The target is an aldehyde-activating protein from Microbulbifer.

Target sequence: MKPFGSCHCGNIPLEVARLPTEVTSCNCSLCRRYAGLWAYYEPSEVNIHYQNPVKSFYIWGDRDIEHHRCHSCGCLTHHITTDKCPVKRIAVNARMAAPELLKNLKIRQVDGASF

Starting nanobody (VHH), numbered sequentially along the chain: EVQLVESGGGLVQPGGSLRLSCAASGFTFTLLDYIHWVRRAPGKGEELVARLRLSSGRTYYADSVKGRFTISADISKNTAYLQMNSLRVEDTAVYYCARKELVFLPGNTLLIVNHWGQGTLVTVSS

Predicted complex (target, then binder):
Amino acid sequence: MKPFGSCHCGNIPLEVARLPTEVTSCNCSLCRRYAGLWAYYEPSEVNIHYQNPVKSFYIWGDRDIEHHRCHSCGCLTHHITTDKCPVKRIAVNARMAAPELLKNLKIRQVDGASF
Amino acid sequence: EVQLVESGGGLVQPGGSLRLSCAASGFTFTLLDYIHWVRRAPGKGEELVARLRLSSGRTYYADSVKGRFTISADISKNTAYLQMNSLRVEDTAVYYCARKELVFLPGNTLLIVNHWGQGTLVTVSS
């Protein structure tokens, strides 16, 4: 596992099996407010080790995705599919990574609002 | 070969009803699919009429058709429907069925895949 990044206060360090080369920017109602840059992984490819194990997330609509944030500093760190979702994925927010990583990422625009 | 084929269009008087069908072949509708009905009147742009998320059954309707049109699907028949009631002259258009799917490619790249039918004409006229 390689260090990817963390929330600002360090409570939620993120590790991934491999660093991403591209991320997704979605324009749906929730994502345009969050401004997240999503790198998708299978659950076995991500390690999320809370230093303080207090979990905080938002879930809405069809309740198939939990959007997780640091309880302390509020940073949006990752989202996880629920059992209501037909696929199983974890997305890490590349905004949690150092600027050097972000500089080299390809950003794919996805029209989630048209769904 | 992936195809969506619309049927059920035709000429109908104001106040009448039609049921459009959208039959899929070359693939099977899944819970990842969103089904759209879109219409284009002569000389006008596209208008999203209705949308159905198969996983939840959640629907959207344009204000112009809300309460008159109902979108549905029968996964066992691989077919989506648009029930159109209380038809008006302004409903005259070519109606297209569209399918949108979220797909993960190898390497976990998320794509949105779109497929469109060829359309069926609905004419509402006295």

All structures and binding outcomes here were computed, and none was tested by experiment.

## Mutant 1: positions 53 and 101

Changing nanobody Arg53 to Lys in CDR2 and Glu101 to Ala in CDR3 was predicted to improve binding greatly. Lys53 kept the arginine's salt bridges to target Asp62 and Asp64. Glu101 had made no stable contact, while Ala101 grazed target Phe115. These small differences did not explain the gain, and neither replacement could be credited alone. Both entered the parent sequence, the running best on which each new mutant was built.

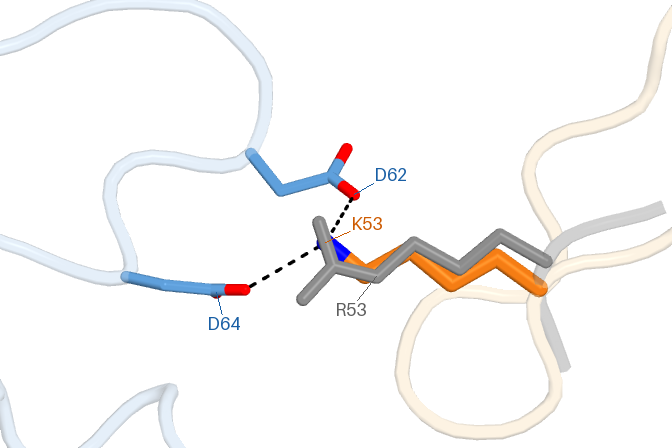
Arg53 to Lys, with the old side chain gray, the new one orange, and target Asp62 and Asp64 blue. In every panel, a dashed line is a polar contact in that particular model; a bond that most other predictions lack is treated as absent in the text.

## Mutant 2: positions 32 and 34

Leu32 to Met and Tyr34 to Met, both in CDR1, were together computed to be unfavorable. Met32 stayed against target Pro86 but traded Val87 for Cys85, and Met34 still met target Phe115. Elsewhere, the losses included the salt bridge from binder Lys53 to target Asp64. The flexible methionines may have unsettled neighboring CDR2, and neither was kept.

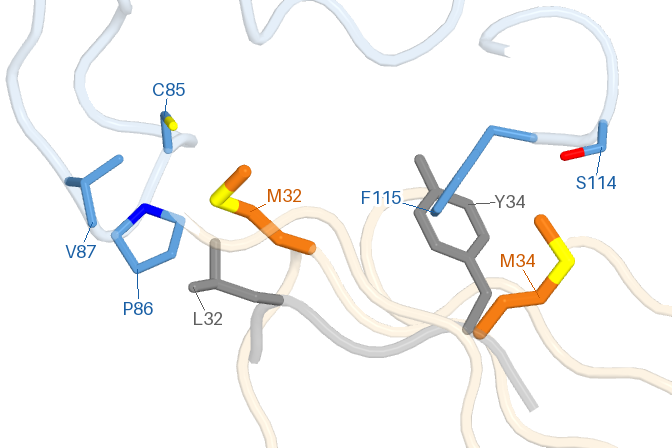
Leu32 to Met and Tyr34 to Met, with target Cys85, Pro86, Val87 and Phe115.

## Mutant 3: position 32

The calculation strongly disfavored Leu32 to Asp in CDR1. The leucine had rested against target Pro86 and Val87, and the mutant could not be placed reliably on the target. A carboxylate is costly to remove from water, and this nonpolar patch probably offered nothing in return.

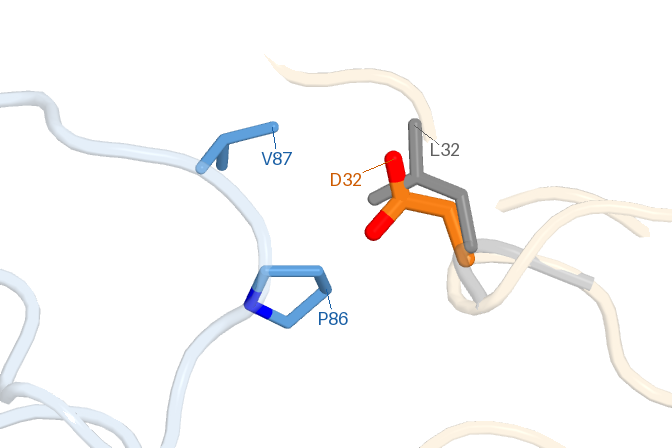
Leu32 to Asp, laid onto the parent's pose beside target Pro86 and Val87.

## Mutant 4: position 109

Thr109 to Gly in CDR3 was predicted to be beneficial and was carried forward. Both residues only brushed target Glu22 and Arg108, but the surrounding loop shifted. Binder Leu102, Phe104 and Asn108 gained contact with target Val110, Val87 and Pro20, respectively, although Asn108 lost hydrogen bonds to target Glu45 and Arg89. Glycine's backbone freedom may have let the loop's hydrophobic residues settle more closely.

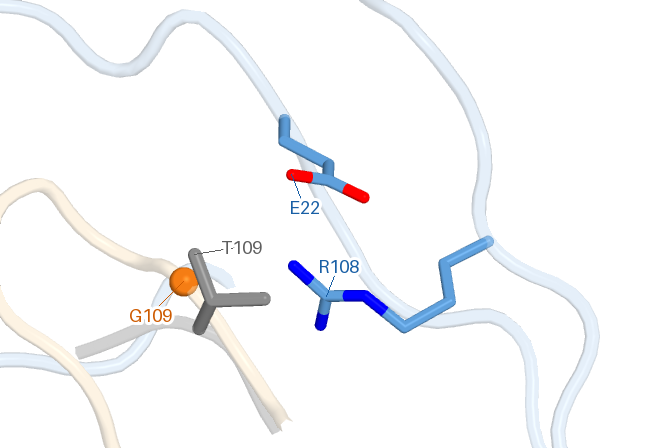
Thr109 to Gly, with target Glu22 and Arg108.

## Mutant 5: position 107

Gly107 to Tyr in CDR3 was predicted to impair binding. The glycine had lightly touched target Arg18 and Thr21, and the much larger tyrosine only skimmed Thr21 and Glu22. Binder Asn108 gained a backbone hydrogen bond with target Tyr40, but binder His36 and Leu102 lost contact with target Phe115 and Val110. The ring seemed to rearrange the loop without finding a pocket.

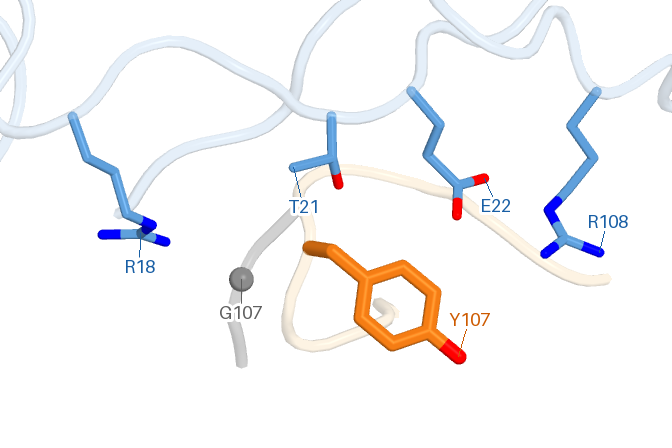
Gly107 to Tyr, near target Arg18, Thr21 and Glu22.

## Mutant 6: position 105

The CDR3 replacement Leu105 to Glu was computed to be unfavorable. The leucine had made only glancing contact with target Arg89. Glutamate formed a salt bridge with target Arg108 but also came close to target Glu22, so repulsion between the acids may have outweighed the new attraction.

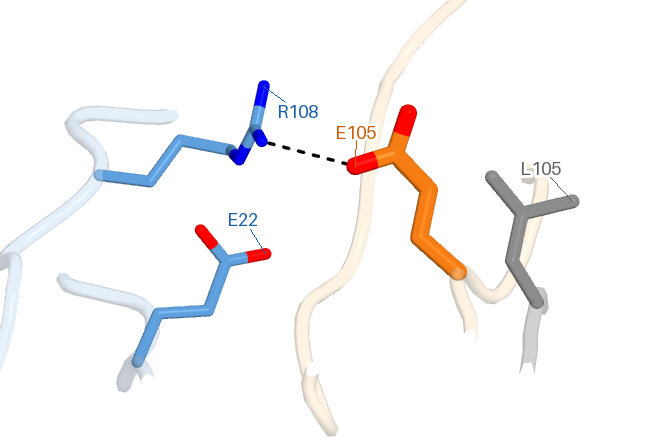
Leu105 to Glu, with target Glu22 and Arg108.

## Mutant 7: position 107

Gly107 to Ala in CDR3 was predicted to be deleterious. Alanine lay against target Glu22 and made a backbone hydrogen bond with it, yet binder His36 and Leu102 lost the same contacts as with tyrosine. Since both a small and a large side chain fared worse, the loop probably relied on a conformation most accessible to glycine.

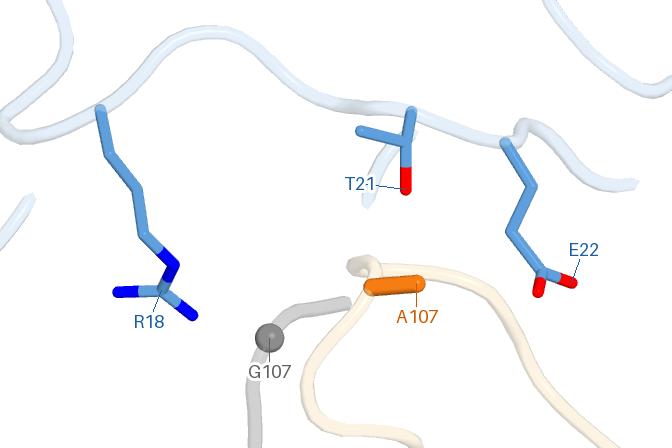
Gly107 to Ala, near target Arg18, Thr21 and Glu22.

## Mutant 8: position 100

Lys100 to His, near the start of CDR3, was predicted to impair binding severely. Lysine had hydrogen-bonded to target Ser114 and lain against Phe115, whereas the mutant gave no dependable model of the complex. Histidine, shorter, stiffer and mostly uncharged, presumably could not supply the same reach and polar tip.

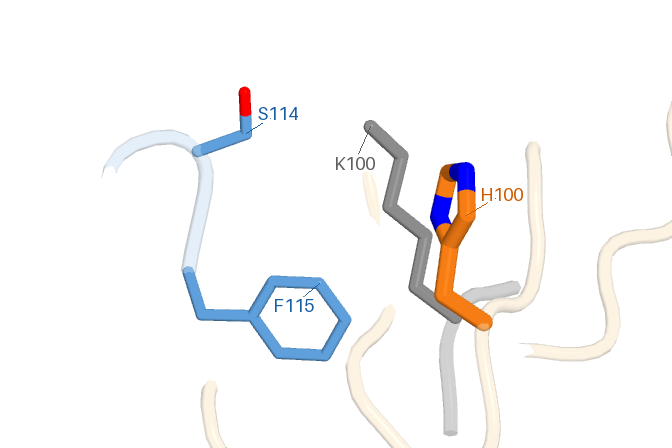
Lys100 to His, with target Ser114 and Phe115.

## Mutant 9: position 112

Ile112 to Trp in CDR3 was strongly disfavored by the calculation. Isoleucine had contacted target Arg108 and Val110, while tryptophan covered Val110, Asp111 and Phe115. Binder Leu110 gained contacts, and binder Asn108 reached target Arg18 but lost its hold on target Pro20 and Arg108. The bulky ring may have strained the loop, though the contacts did not explain so large a drop.

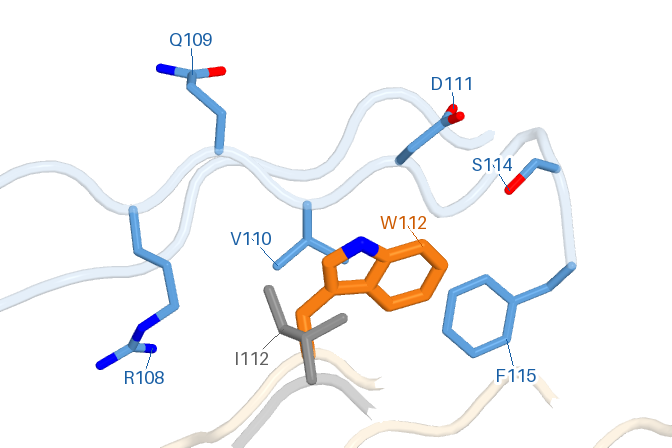
Ile112 to Trp, with target Arg108, Val110, Asp111 and Phe115.

## Mutant 10: position 112

Ile112 to Glu in CDR3 was favored by the calculation and joined the parent sequence. Glutamate sat against target Asp111 and Phe115 and hydrogen-bonded to the Asp111 backbone. Binder Gly107 also gained a backbone hydrogen bond with target Thr21, and binder Leu105 reached target Arg108. These gains apparently outweighed the nearby negative charge of Asp111 and losses such as the contact between binder Leu102 and target Val110.

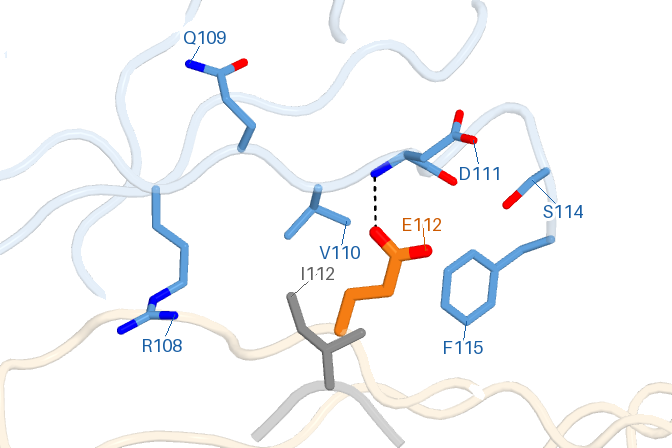
Ile112 to Glu, with target Arg108, Val110, Asp111 and Phe115.

## Mutant 11: position 104

Phe104 to Asp in CDR3 was computed to be highly unfavorable. The phenyl ring had nestled against target Tyr40, Val87 and Arg89, and without it no trustworthy binding mode emerged. Although aspartate can pair with arginine, this site appeared to need a broad nonpolar surface.

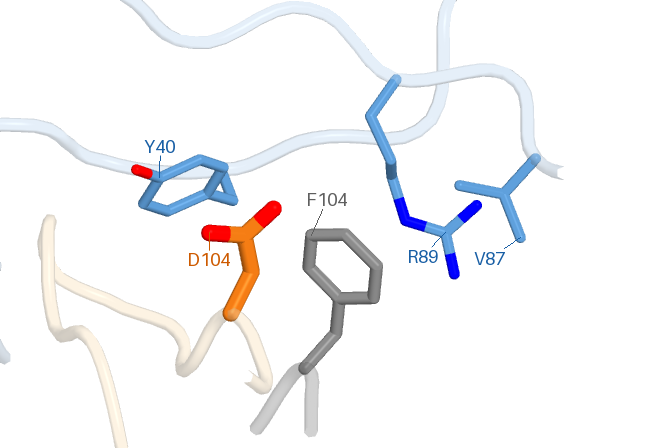
Phe104 to Asp, laid onto the parent's pose beside target Tyr40, Val87 and Arg89.

## Mutant 12: position 109

The calculation disfavored Gly109 to Asn in CDR3. Glycine had skimmed target Glu22, Thr24 and Tyr40, while asparagine grazed only Glu22. Some contacts returned elsewhere, but those from binder Leu105 to target Arg108 and from binder Gly107 to target Thr21 disappeared. As with threonine, a side chain here seemed to constrain the loop while adding little itself.

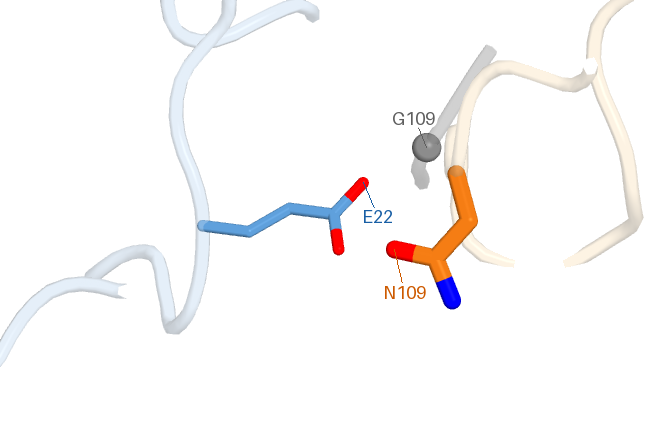
Gly109 to Asn near target Glu22, with the parent laid onto the mutant's pose.

## Mutant 13: position 105

Leu105 to Val in CDR3 was predicted to be neutral, and the parent sequence kept leucine. The shorter valine exchanged firm contact with target Arg108 for light touches on Arg108 and Glu22. Close packing at this position therefore seemed to contribute little.

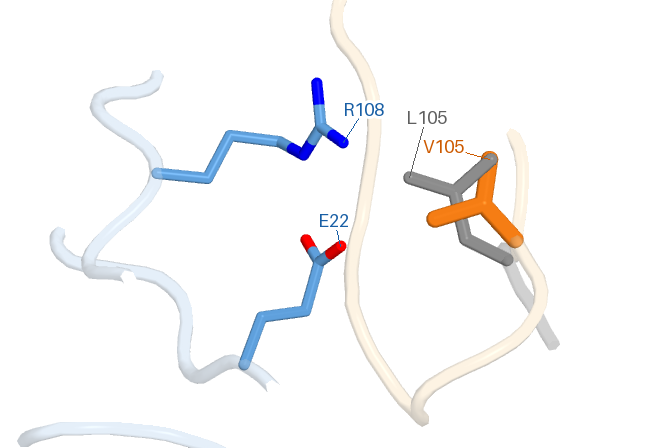
Leu105 to Val, with target Glu22 and Arg108.

## Mutant 14: positions 56 and 108

Ser56 to Asn in CDR2, combined with Asn108 to Gly in CDR3, was predicted to be highly deleterious. Ser56 had hydrogen-bonded to target Asp62. Asn108 had fitted among target Pro20, Ala39 and Tyr41, with hydrogen bonds to Arg18 and the Tyr40 backbone. The mutant's placement was too uncertain to interpret. Loss of the asparagine's network was a plausible cause, but neither replacement was tested alone.

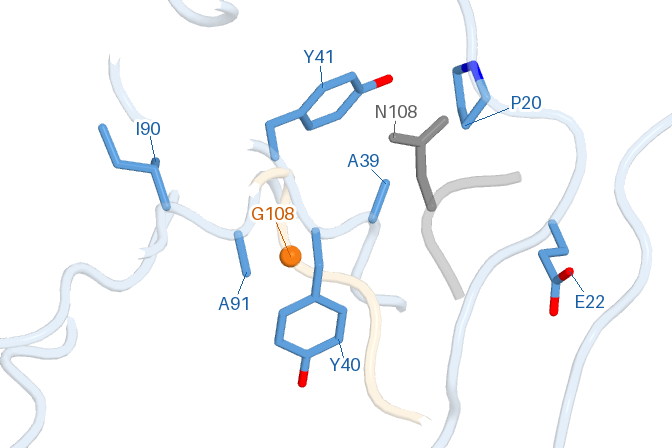
Asn108 to Gly, laid onto the parent's pose beside target Pro20, Ala39, Tyr40 and Tyr41.

## Mutant 15: position 102

Leu102 to Phe in CDR3 left predicted binding about the same and was not adopted. Phenylalanine preserved the contact with target Phe115 and extended to Val110. There appeared to be room for a larger hydrophobic residue, but no clear reward for it.

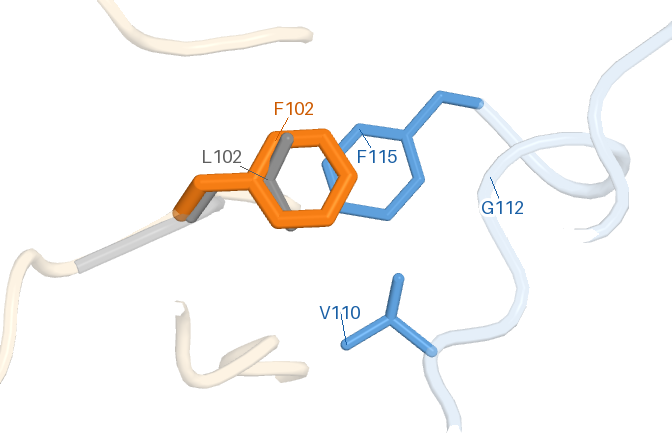
Leu102 to Phe, with target Val110, Gly112 and Phe115.

## Mutant 16: position 55

The CDR2 replacement Ser55 to Asn was computed to be neutral, so serine stayed. Asparagine remained against target Pro86 and added a hydrogen bond to the Lys84 backbone. That bond may simply have replaced one with water, leaving little net gain.

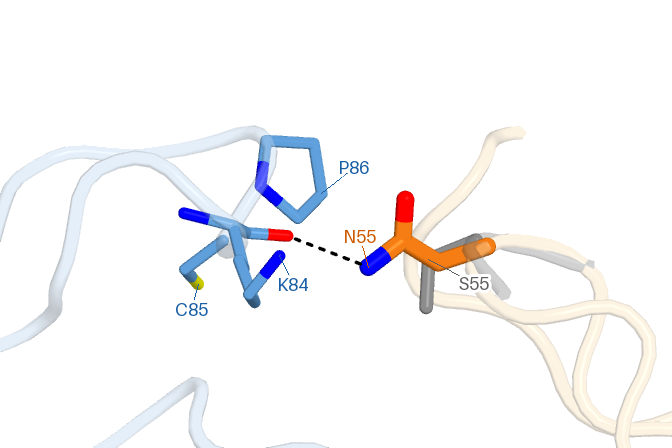
Ser55 to Asn, with target Lys84, Cys85 and Pro86.

## Mutant 17: positions 105 and 112

Together, Leu105 to Asn and Glu112 to Met in CDR3 were predicted to impair binding. Asn105 gave up contact with target Arg108 for a hydrogen bond to Glu22. Met112 still lay against target Asp111 and Phe115 but lacked glutamate's bond to the Asp111 backbone, and binder Lys100 lost contact with target Ser114. This was consistent with a role for that backbone bond, although position 105 could also have been responsible.

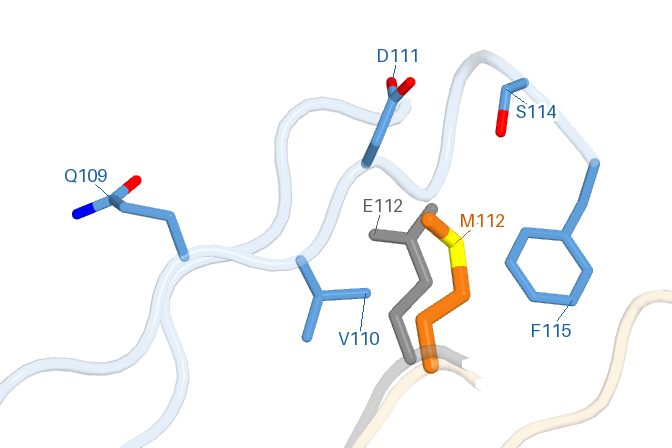
Glu112 to Met, with target Asp111, Ser114 and Phe115.

## Mutant 18: positions 100 and 102

Lys100 to Gln with Leu102 to Ile, both in CDR3, was computed to be strongly unfavorable. Both new residues still met target Phe115, but Gln100 lacked lysine's contact with target Ser114, as well as its charge. The earlier histidine result pointed toward the loss of lysine, though an effect of isoleucine's different branching could not be excluded.

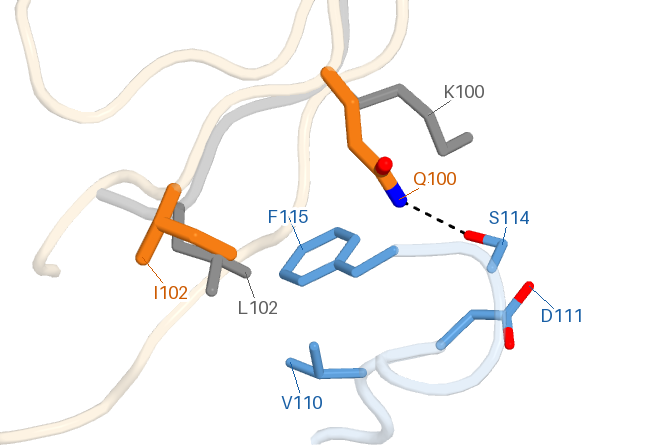
Lys100 to Gln and Leu102 to Ile, with target Val110, Ser114 and Phe115.

## The best design and what the target favors

Mutant 10 ranked highest, with predicted binding far better than that of the starting nanobody and a confidently modelled interface. It carried Arg53 to Lys, Glu101 to Ala, Thr109 to Gly and Ile112 to Glu.

Final sequence: EVQLVESGGGLVQPGGSLRLSCAASGFTFTLLDYIHWVRRAPGKGEELVARLKLSSGRTYYADSVKGRFTISADISKNTAYLQMNSLRVEDTAVYYCARKALVFLPGNGLLEVNHWGQGTLVTVSS

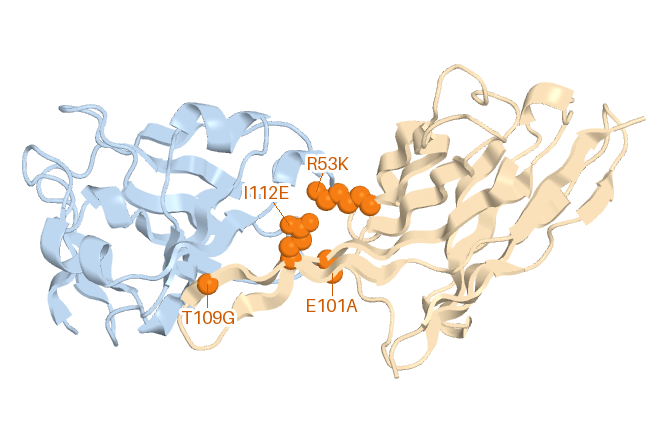
The final complex, with the target pale blue, the binder pale orange and the side chains that differ from the start as orange spheres.

The predictions favored a binder that surrounded target Phe115, here with Tyr34, His36, Arg51, Lys100, Leu102 and Glu112. Lysine was preferred at 100, leucine or phenylalanine served at 102, and position 112 did best with a glutamate that bonded to the target backbone. Hydrophobic side chains suited binder position 32, against target Pro86 and Val87, and position 104, against target Tyr40, Val87 and Arg89. In CDR2, the positive Lys53 and Arg58 and the small, polar Ser56 complemented the acidic patch at target Asp62 and Asp64.

Within CDR3, the calculation favored glycine at 107 and 109, flanking an Asn108 that hydrogen-bonded to target Arg18 and Tyr40. Binder positions 55 and 105 tolerated conservative replacements. The predictions argued against acidic residues at 32, 104 and 105, tryptophan at 112, replacing either glycine, and giving up Lys100. An added contact alone was no assurance of better predicted binding.